The target is a bacterial VRR-NUC domain-containing protein.

Target sequence: MSNGVVEGFNPAKKPKKREFKIEDYLKEQVEKIGGKCYKFVSPGYDGMPDRIVVFSGCVIFVETKRPGKKPRALQKIRLEELQMQGVITAVVSTKKEADFIVDFLSTRYWRT

Starting nanobody, numbered sequentially along the chain: EVQLVESGGGLVQAGGSLRLSCVASGIILSDKFMAWYRQPPGNERDWVATIGEDLALYADSVKGRFTVSRDNAKNTLYLQMNSLEPEDTATYYCWDRKNNIWGQGTLVTVSS

Structure prediction before any mutation:
């Protein structure tokens, strides 16, 4: 595989970004603190965030993207629509951003 | 020693705008988790906004109206508050998670 997903190990080539999936990392880290990270599916409404993160009464809709990718125009509209309804939203594409979400969840409940 | 000092509070008419500042001294402003909280009179301290390295999150009650930002050159965290409502009346605190340090607070009063 030159630049695509590495489904099997290739020792002559460095691991590709696709072996690290941010959605899996986010799910794992959320679950470690006792939360849930569900795949969100909204038939009939394209562009909705692909994850819903829930912990102790806090709900965050998360759009996961590969590093360097940004939400498409429709995805931005959906995020704005959710924000207008008072829903917490985030776009997460890196390990640091996922860690931030988890830290936020933990710290929020420590302070309330 | 490490200190966080909030300023910019005051009396403002509903619909108005105000920018709060939180100046860090004794340390370089954290490039990680910092937050704004507010305590309405007679109530518990409520989360307002959190900023990390590349990501910011907002409470549903302030989304679209408040923006958190930082200026590393001035070692300062900001909270821009627009379209203020009487329900935004509170003492506003900044918080640095790394050092677990709170500022003394700055009072915002929004009159109708």
């Amino acid at each position: 595989m030159s630049n695509g997903v590495v489904e099997g190990f290739n020792p002559a080539k460095k691991p590709k970004k696709r072996e690290f999936k941010i959605e899996d990392y986010l799910k794992e880290q959320v679950e470690k603190i006792g939360g849930k990270c569900y795949k969100f599916v909204s038939p009939g409404y394209d562009g909705m965030p692909d994850r819903i993160v829930v912990f102790s009464g806090c709900v965050i809709f998360v759009e996961t993207k590969r590093p360097g990718k940004k939400p498409r125009a429709l995805q931005k509209i959906r995020l704005e629509e959710l924000q207008m309804q008072g829903v917490i939203t985030a776009v997460v594409s890196t390990k640091k951003e996922a860690d931030f979400i988890v830290d936020f969840l933990s710290t929020r409940y420590w302070r309330t | 020693e490490v200190q966080l000092v909030e300023s910019g509070g005051g009396l403002v008419q509903a619909g108005g705008s105000l920018r709060l500042s939180c100046v860090a001294s004794g340390i370089i402003l954290s490039d990680k988790f910092m937050a704004w909280y507010r305590q309405p009179p007679g109530n518990e301290r409520d989360w307002v906004a959190t900023i990390g390295e590349d990501l910011a999150l907002y409470a549903d009650s302030v989304k679209g109206r408040f923006t958190v930002s930082r200026d590393n050159a001035k070692n300062t965290l900001y909270l821009q508050m627009n379209s203020l409502e009487p329900e935004d009346t509170a003492t506003y605190y900044c918080w640095d998670r790394k050092n677990n340090i709170w500022g003394q607070g700055t009072l915002v009063t929004v009159s109708s």

All structures and binding effects described here were computed, and none was measured.

Round 1 tried L55D, and the design ranked lower than the start. The binder's L55, in CDR2, had rested against target A90, F100 and I101, whereas the aspartate variant could not be placed reliably. Burying a charge among these nonpolar side chains was probably costly.

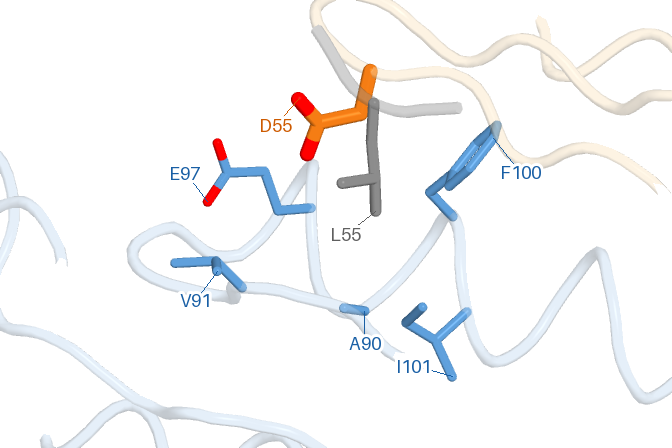
L55D near target A90, F100 and I101, with the old side chain gray, the new one orange and target residues blue. Dashes in these pictures mark polar contacts in a single prediction; the text counts only contacts that most of the models share.

Round 2 made D54R+L57F in CDR2, and the modelled interface improved. The binder's D54 had sat near the like-charged target E97; arginine removed that mismatch, though it only grazed the glutamate. Binder L57 had touched target F100 and F104, and phenylalanine kept both while reaching I60, I88, A90 and I101, plausibly filling a hydrophobic pocket between helix and strands. Binder D60 lost contact with target G86. Neither substitution could be credited alone, and the pair became the running best.

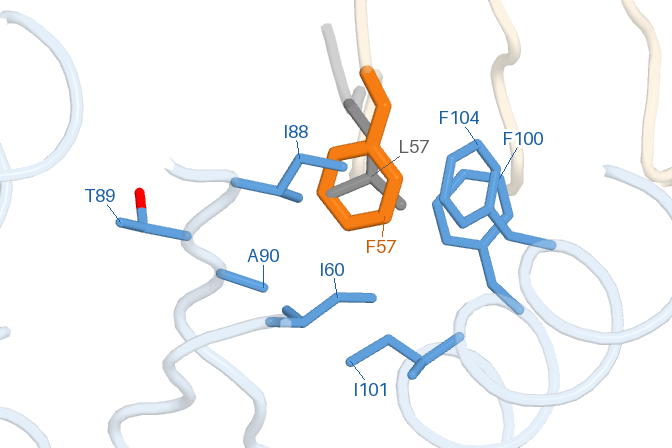
L57F among target I60, I88, A90, F100, I101 and F104.

In round 3, D31E+E53Q was predicted to be damaging. The binder's D31, in CDR1, had formed a salt bridge with target K96, which binder E53 in CDR2 only brushed. The variant had no dependable pose. Lengthening one acid and neutralizing the other may have disturbed the pairing with the lysine.

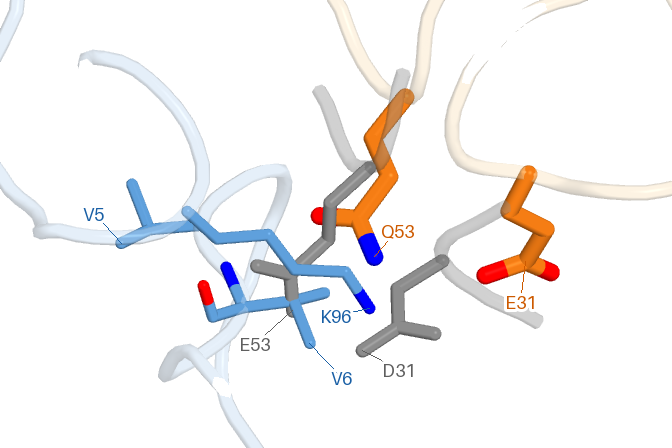
D31E+E53Q with target V5, V6 and K96.

Round 4 introduced R97L in CDR3, which made the design less likely to bind, by the model. The arginine had lain against target T107, and leucine met target Y109 instead. Binder E53 gained contact with target K96 and binder K98 formed a salt bridge with target D103, but binder L55 lost target I101. This mixed exchange offered no clear explanation, and arginine was kept.

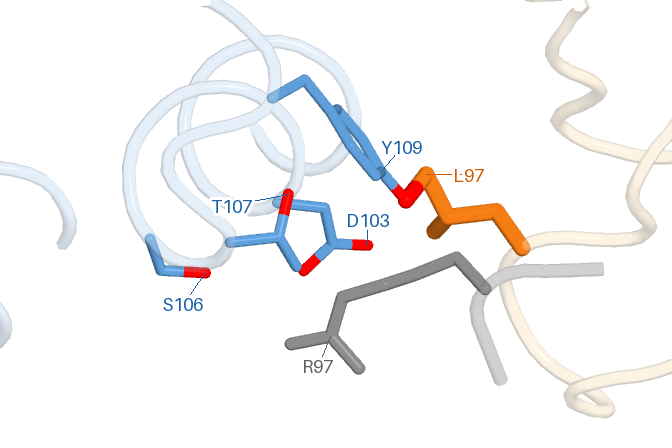
R97L beside target D103, S106, T107 and Y109.

With L55Q in round 5, the modelled interface deteriorated. The leucine's contacts with target A90, E97, F100 and I101 gave way to an uncertain pose. Glutamine is uncharged, so this result and round 1 together suggested that polarity itself was unwelcome there.

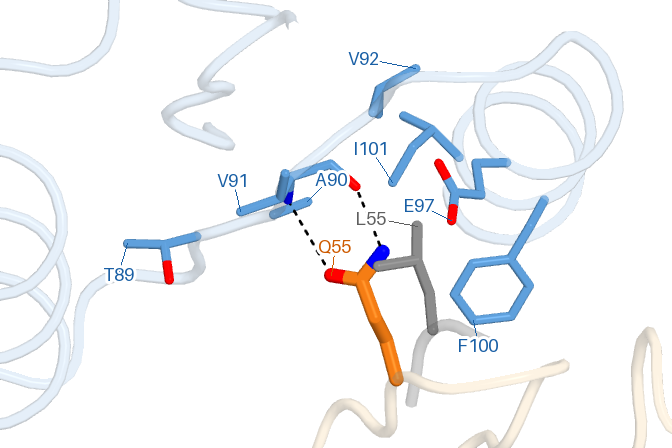
L55Q near target A90, E97, F100 and I101.

Round 6 combined R54K+L55S and ranked much lower, with no reliable placement on the target. Lysine preserved the binder's positive charge near target E97, but serine removed most of the side chain lying against target A90, F100 and I101. Losing leucine was the likelier cause, although the substitutions were not separated.

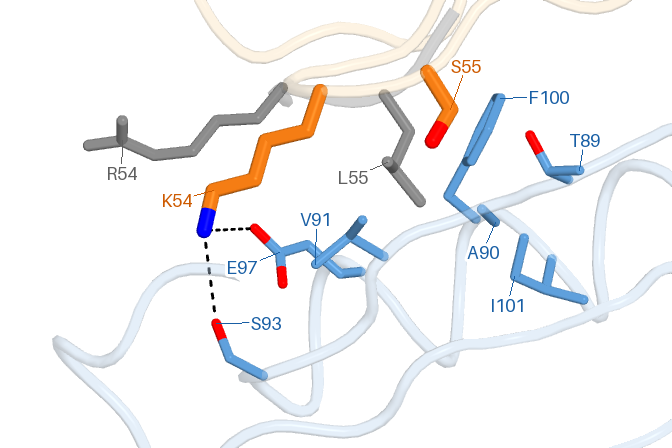
R54K+L55S near target A90, E97, F100 and I101.

G52L+R54K, in round 7, was predicted to be severely damaging. The binder's G52 and R54 had made only glancing contact with target F100 and E97, respectively, and the variant's position was unresolved. Leucine may have crowded the site or disturbed a CDR2 bend that needed glycine, but a cost from lysine could not be excluded.

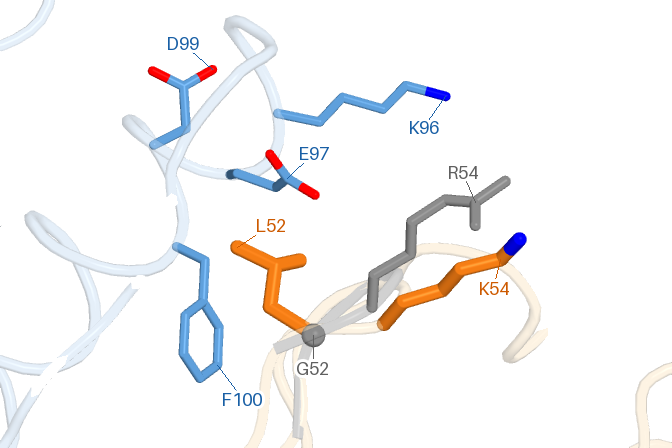
G52L+R54K laid onto the earlier design's pose, near target K96, E97, D99 and F100.

Round 8 tested G52N+E53D, and the design was far less likely to bind, by the model. These binder positions had only skimmed target F100 and K96, so lost contacts hardly explained the lack of a credible pose. Since aspartate kept the negative charge, a change in loop shape was a reasonable guess.

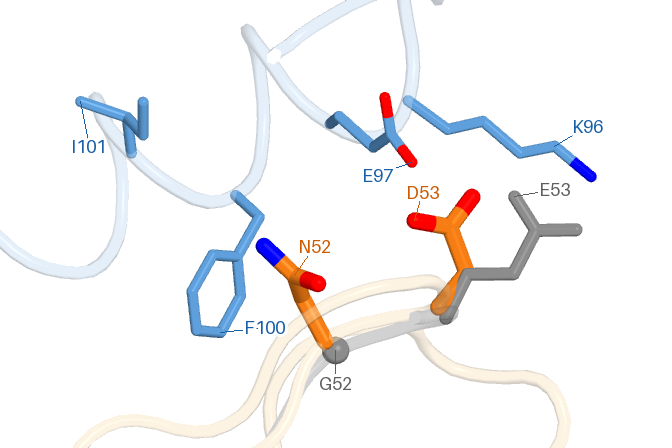
G52N+E53D laid onto the earlier design's pose, near target K96, E97, F100 and I101.

Round 9 brought F33M in CDR1, which was predicted to be advantageous. Methionine touched the same target helix residues as phenylalanine had: F100, D103 and F104. The gain appeared in the binder's framework, where Y37 now lay against target Y109 and hydrogen-bonded to its backbone. The slimmer, more flexible side chain may have let the surfaces settle together while remaining hydrophobic. F33M joined the running best.

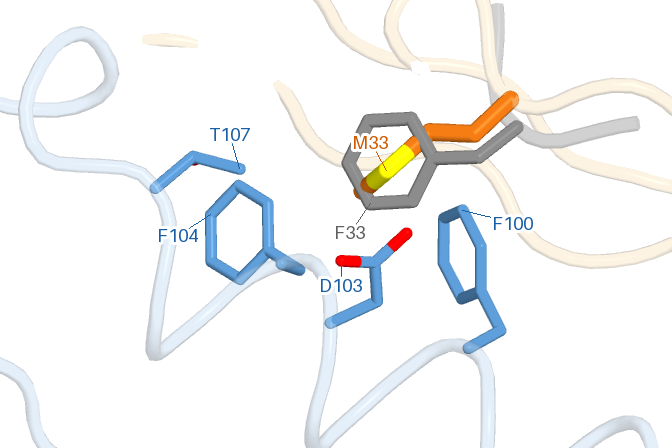
F33M against target F100, D103, F104 and T107.

After G52R+L55I in round 10, the modelled interface deteriorated sharply and no trustworthy pose remained. Arginine put a long, charged side chain where the binder's glycine had just reached target F100. Isoleucine stayed hydrophobic, but its branch near the backbone might have fitted target A90, F100 and I101 less well than leucine. Either could have been responsible.

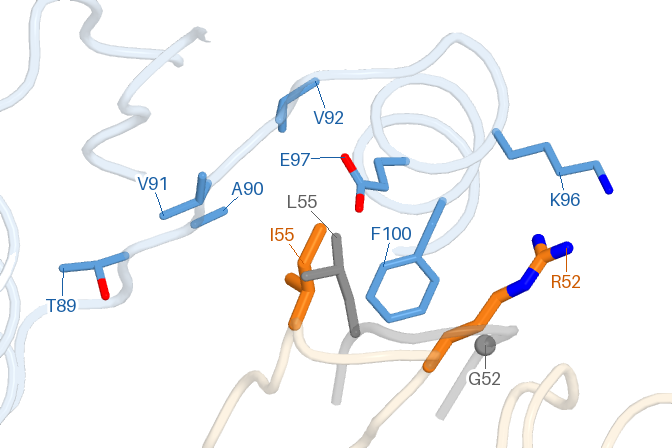
G52R+L55I near target A90, K96, E97 and F100.

Round 11 made G52K+L55K, and the design fell far below the running best. The model could not settle its position. One lysine replaced the binder's glycine beside target F100, and the other brought charge to the leucine's largely nonpolar site. Any attraction to nearby target E97 apparently failed to compensate.

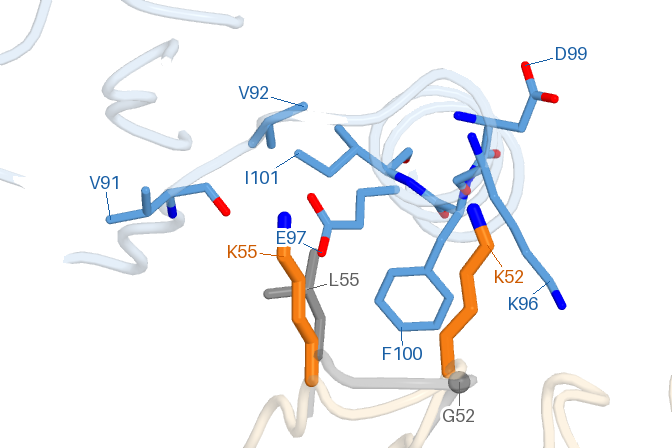
G52K+L55K laid onto the earlier design's pose, near target K96, E97, F100 and I101.

In round 12, F57K left the design much less likely to bind, by the model. The binder's ring had nestled among target I60, I88, A90, F100, I101 and F104, while lysine gave no convincing pose. These side chains offer no partner for a charge, and lysine probably could not reproduce the ring's broad, flat contact.

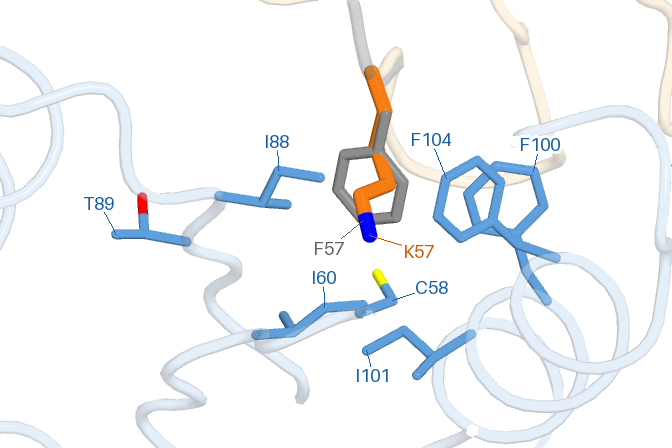
F57K laid onto the earlier design's pose, among target I60, I88, F100, I101 and F104.

Round 13 paired I51V+F57W in CDR2 and ranked far lower, without a reliable pose. Binder I51 had scarcely reached target F100, whereas binder F57 occupied the hydrophobic pocket. Tryptophan may have been too large for it, though valine could also have altered the loop's support.

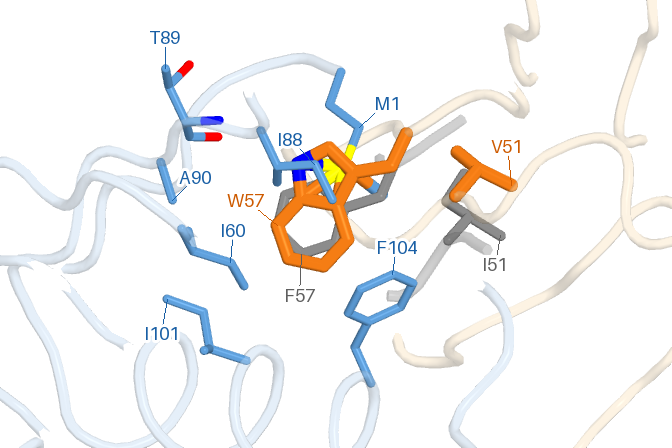
I51V+F57W with target I60, I88, A90, I101 and F104.

Round 14 made I28T+L29I in CDR1, and the design ranked higher. Neither position held a steady target contact before or after. Elsewhere, binder R97 gained contact with target Y109 but lost a salt bridge with target D103, and binder L55 lost target I101. These shifts did not explain the result, which may have reflected an indirect effect on loop shape. Both substitutions entered the running best.

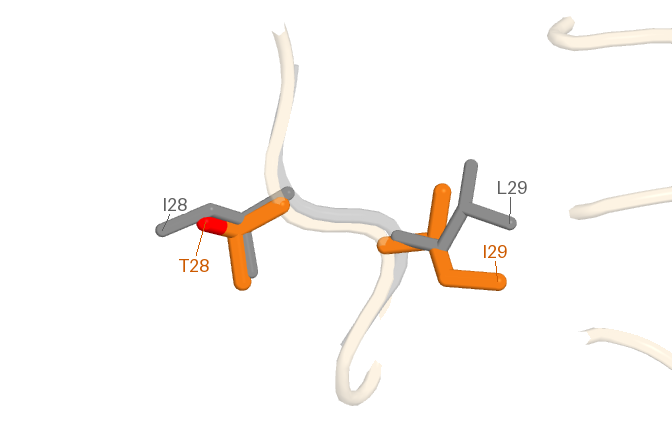
I28T+L29I, with no target residue close enough to be drawn.

For F57H+R97N in round 15, the prediction was heavily damaging, and the pose became uncertain. Histidine put a smaller, polar ring into the pocket around target I60, I88 and F104. Asparagine shortened a binder side chain that had spanned target D103, T107 and Y109. Both plausibly cost packing, in unknown proportions.

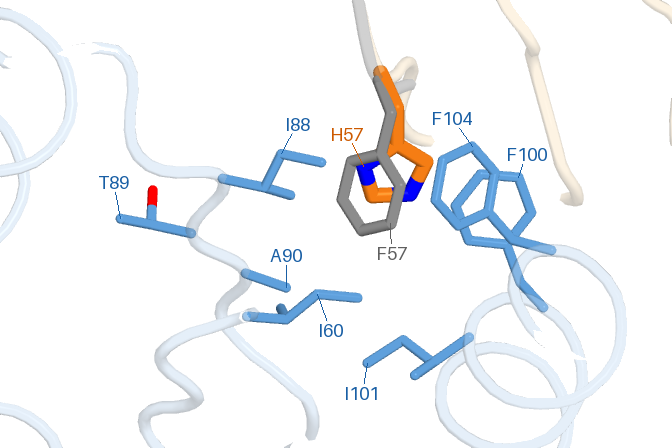
F57H laid onto the earlier design's pose, among target I60, I88, A90, F100, I101 and F104.

Round 16 tried R54Y, and the modelled interface deteriorated greatly. In the running best, the binder's R54 formed a salt bridge with target E97; the tyrosine variant could not be positioned with confidence. A neutral ring cannot supply that charge pairing, which likely contributed to the decline.

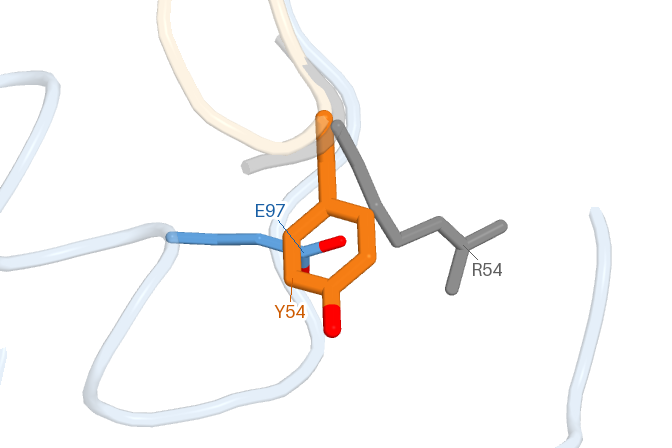
R54Y beside target E97.

The overall best was the round 14 design, carrying I28T+L29I+F33M+D54R+L57F. It ranked far higher than the start, and its predicted interface was moderately confident.

Final sequence: EVQLVESGGGLVQAGGSLRLSCVASGITISDKMMAWYRQPPGNERDWVATIGERLAFYADSVKGRFTVSRDNAKNTLYLQMNSLEPEDTATYYCWDRKNNIWGQGTLVTVSS

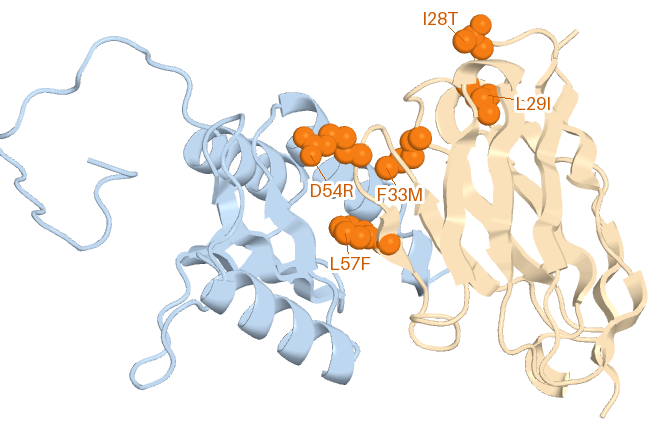
The final complex, with the target pale blue, the binder pale orange and side chains that differ from the start as orange spheres.

The predictions favored a binder that covered the target's hydrophobic helix face at F100 and F104 and the adjoining pocket formed with I60, I88, A90 and I101. In the binder, that meant phenylalanine at 57, leucine at 55 and methionine at 33, supported by W47 and T50. Target Y109 was a second focus, surrounded by binder M33, A35, Y37, W47, T50, W95 and R97, with a hydrogen bond from Y37 to its backbone.

At the edges, the model favored the binder's arginine at 54, opposite target E97, and the long arginine at 97 along target D103, T107 and Y109. Binder K63 added a hydrogen bond to the backbone of target V87. Binder T28 and I29 were favored as a pair, without steady contact.

The predictions argued against polar or charged side chains at binder 55 and 57, tyrosine at 54 and leucine at 97. Replacing binder G52, placing tryptophan at 57 and altering the acids at 31 and 53 also looked unfavorable, although each was tested only alongside another substitution.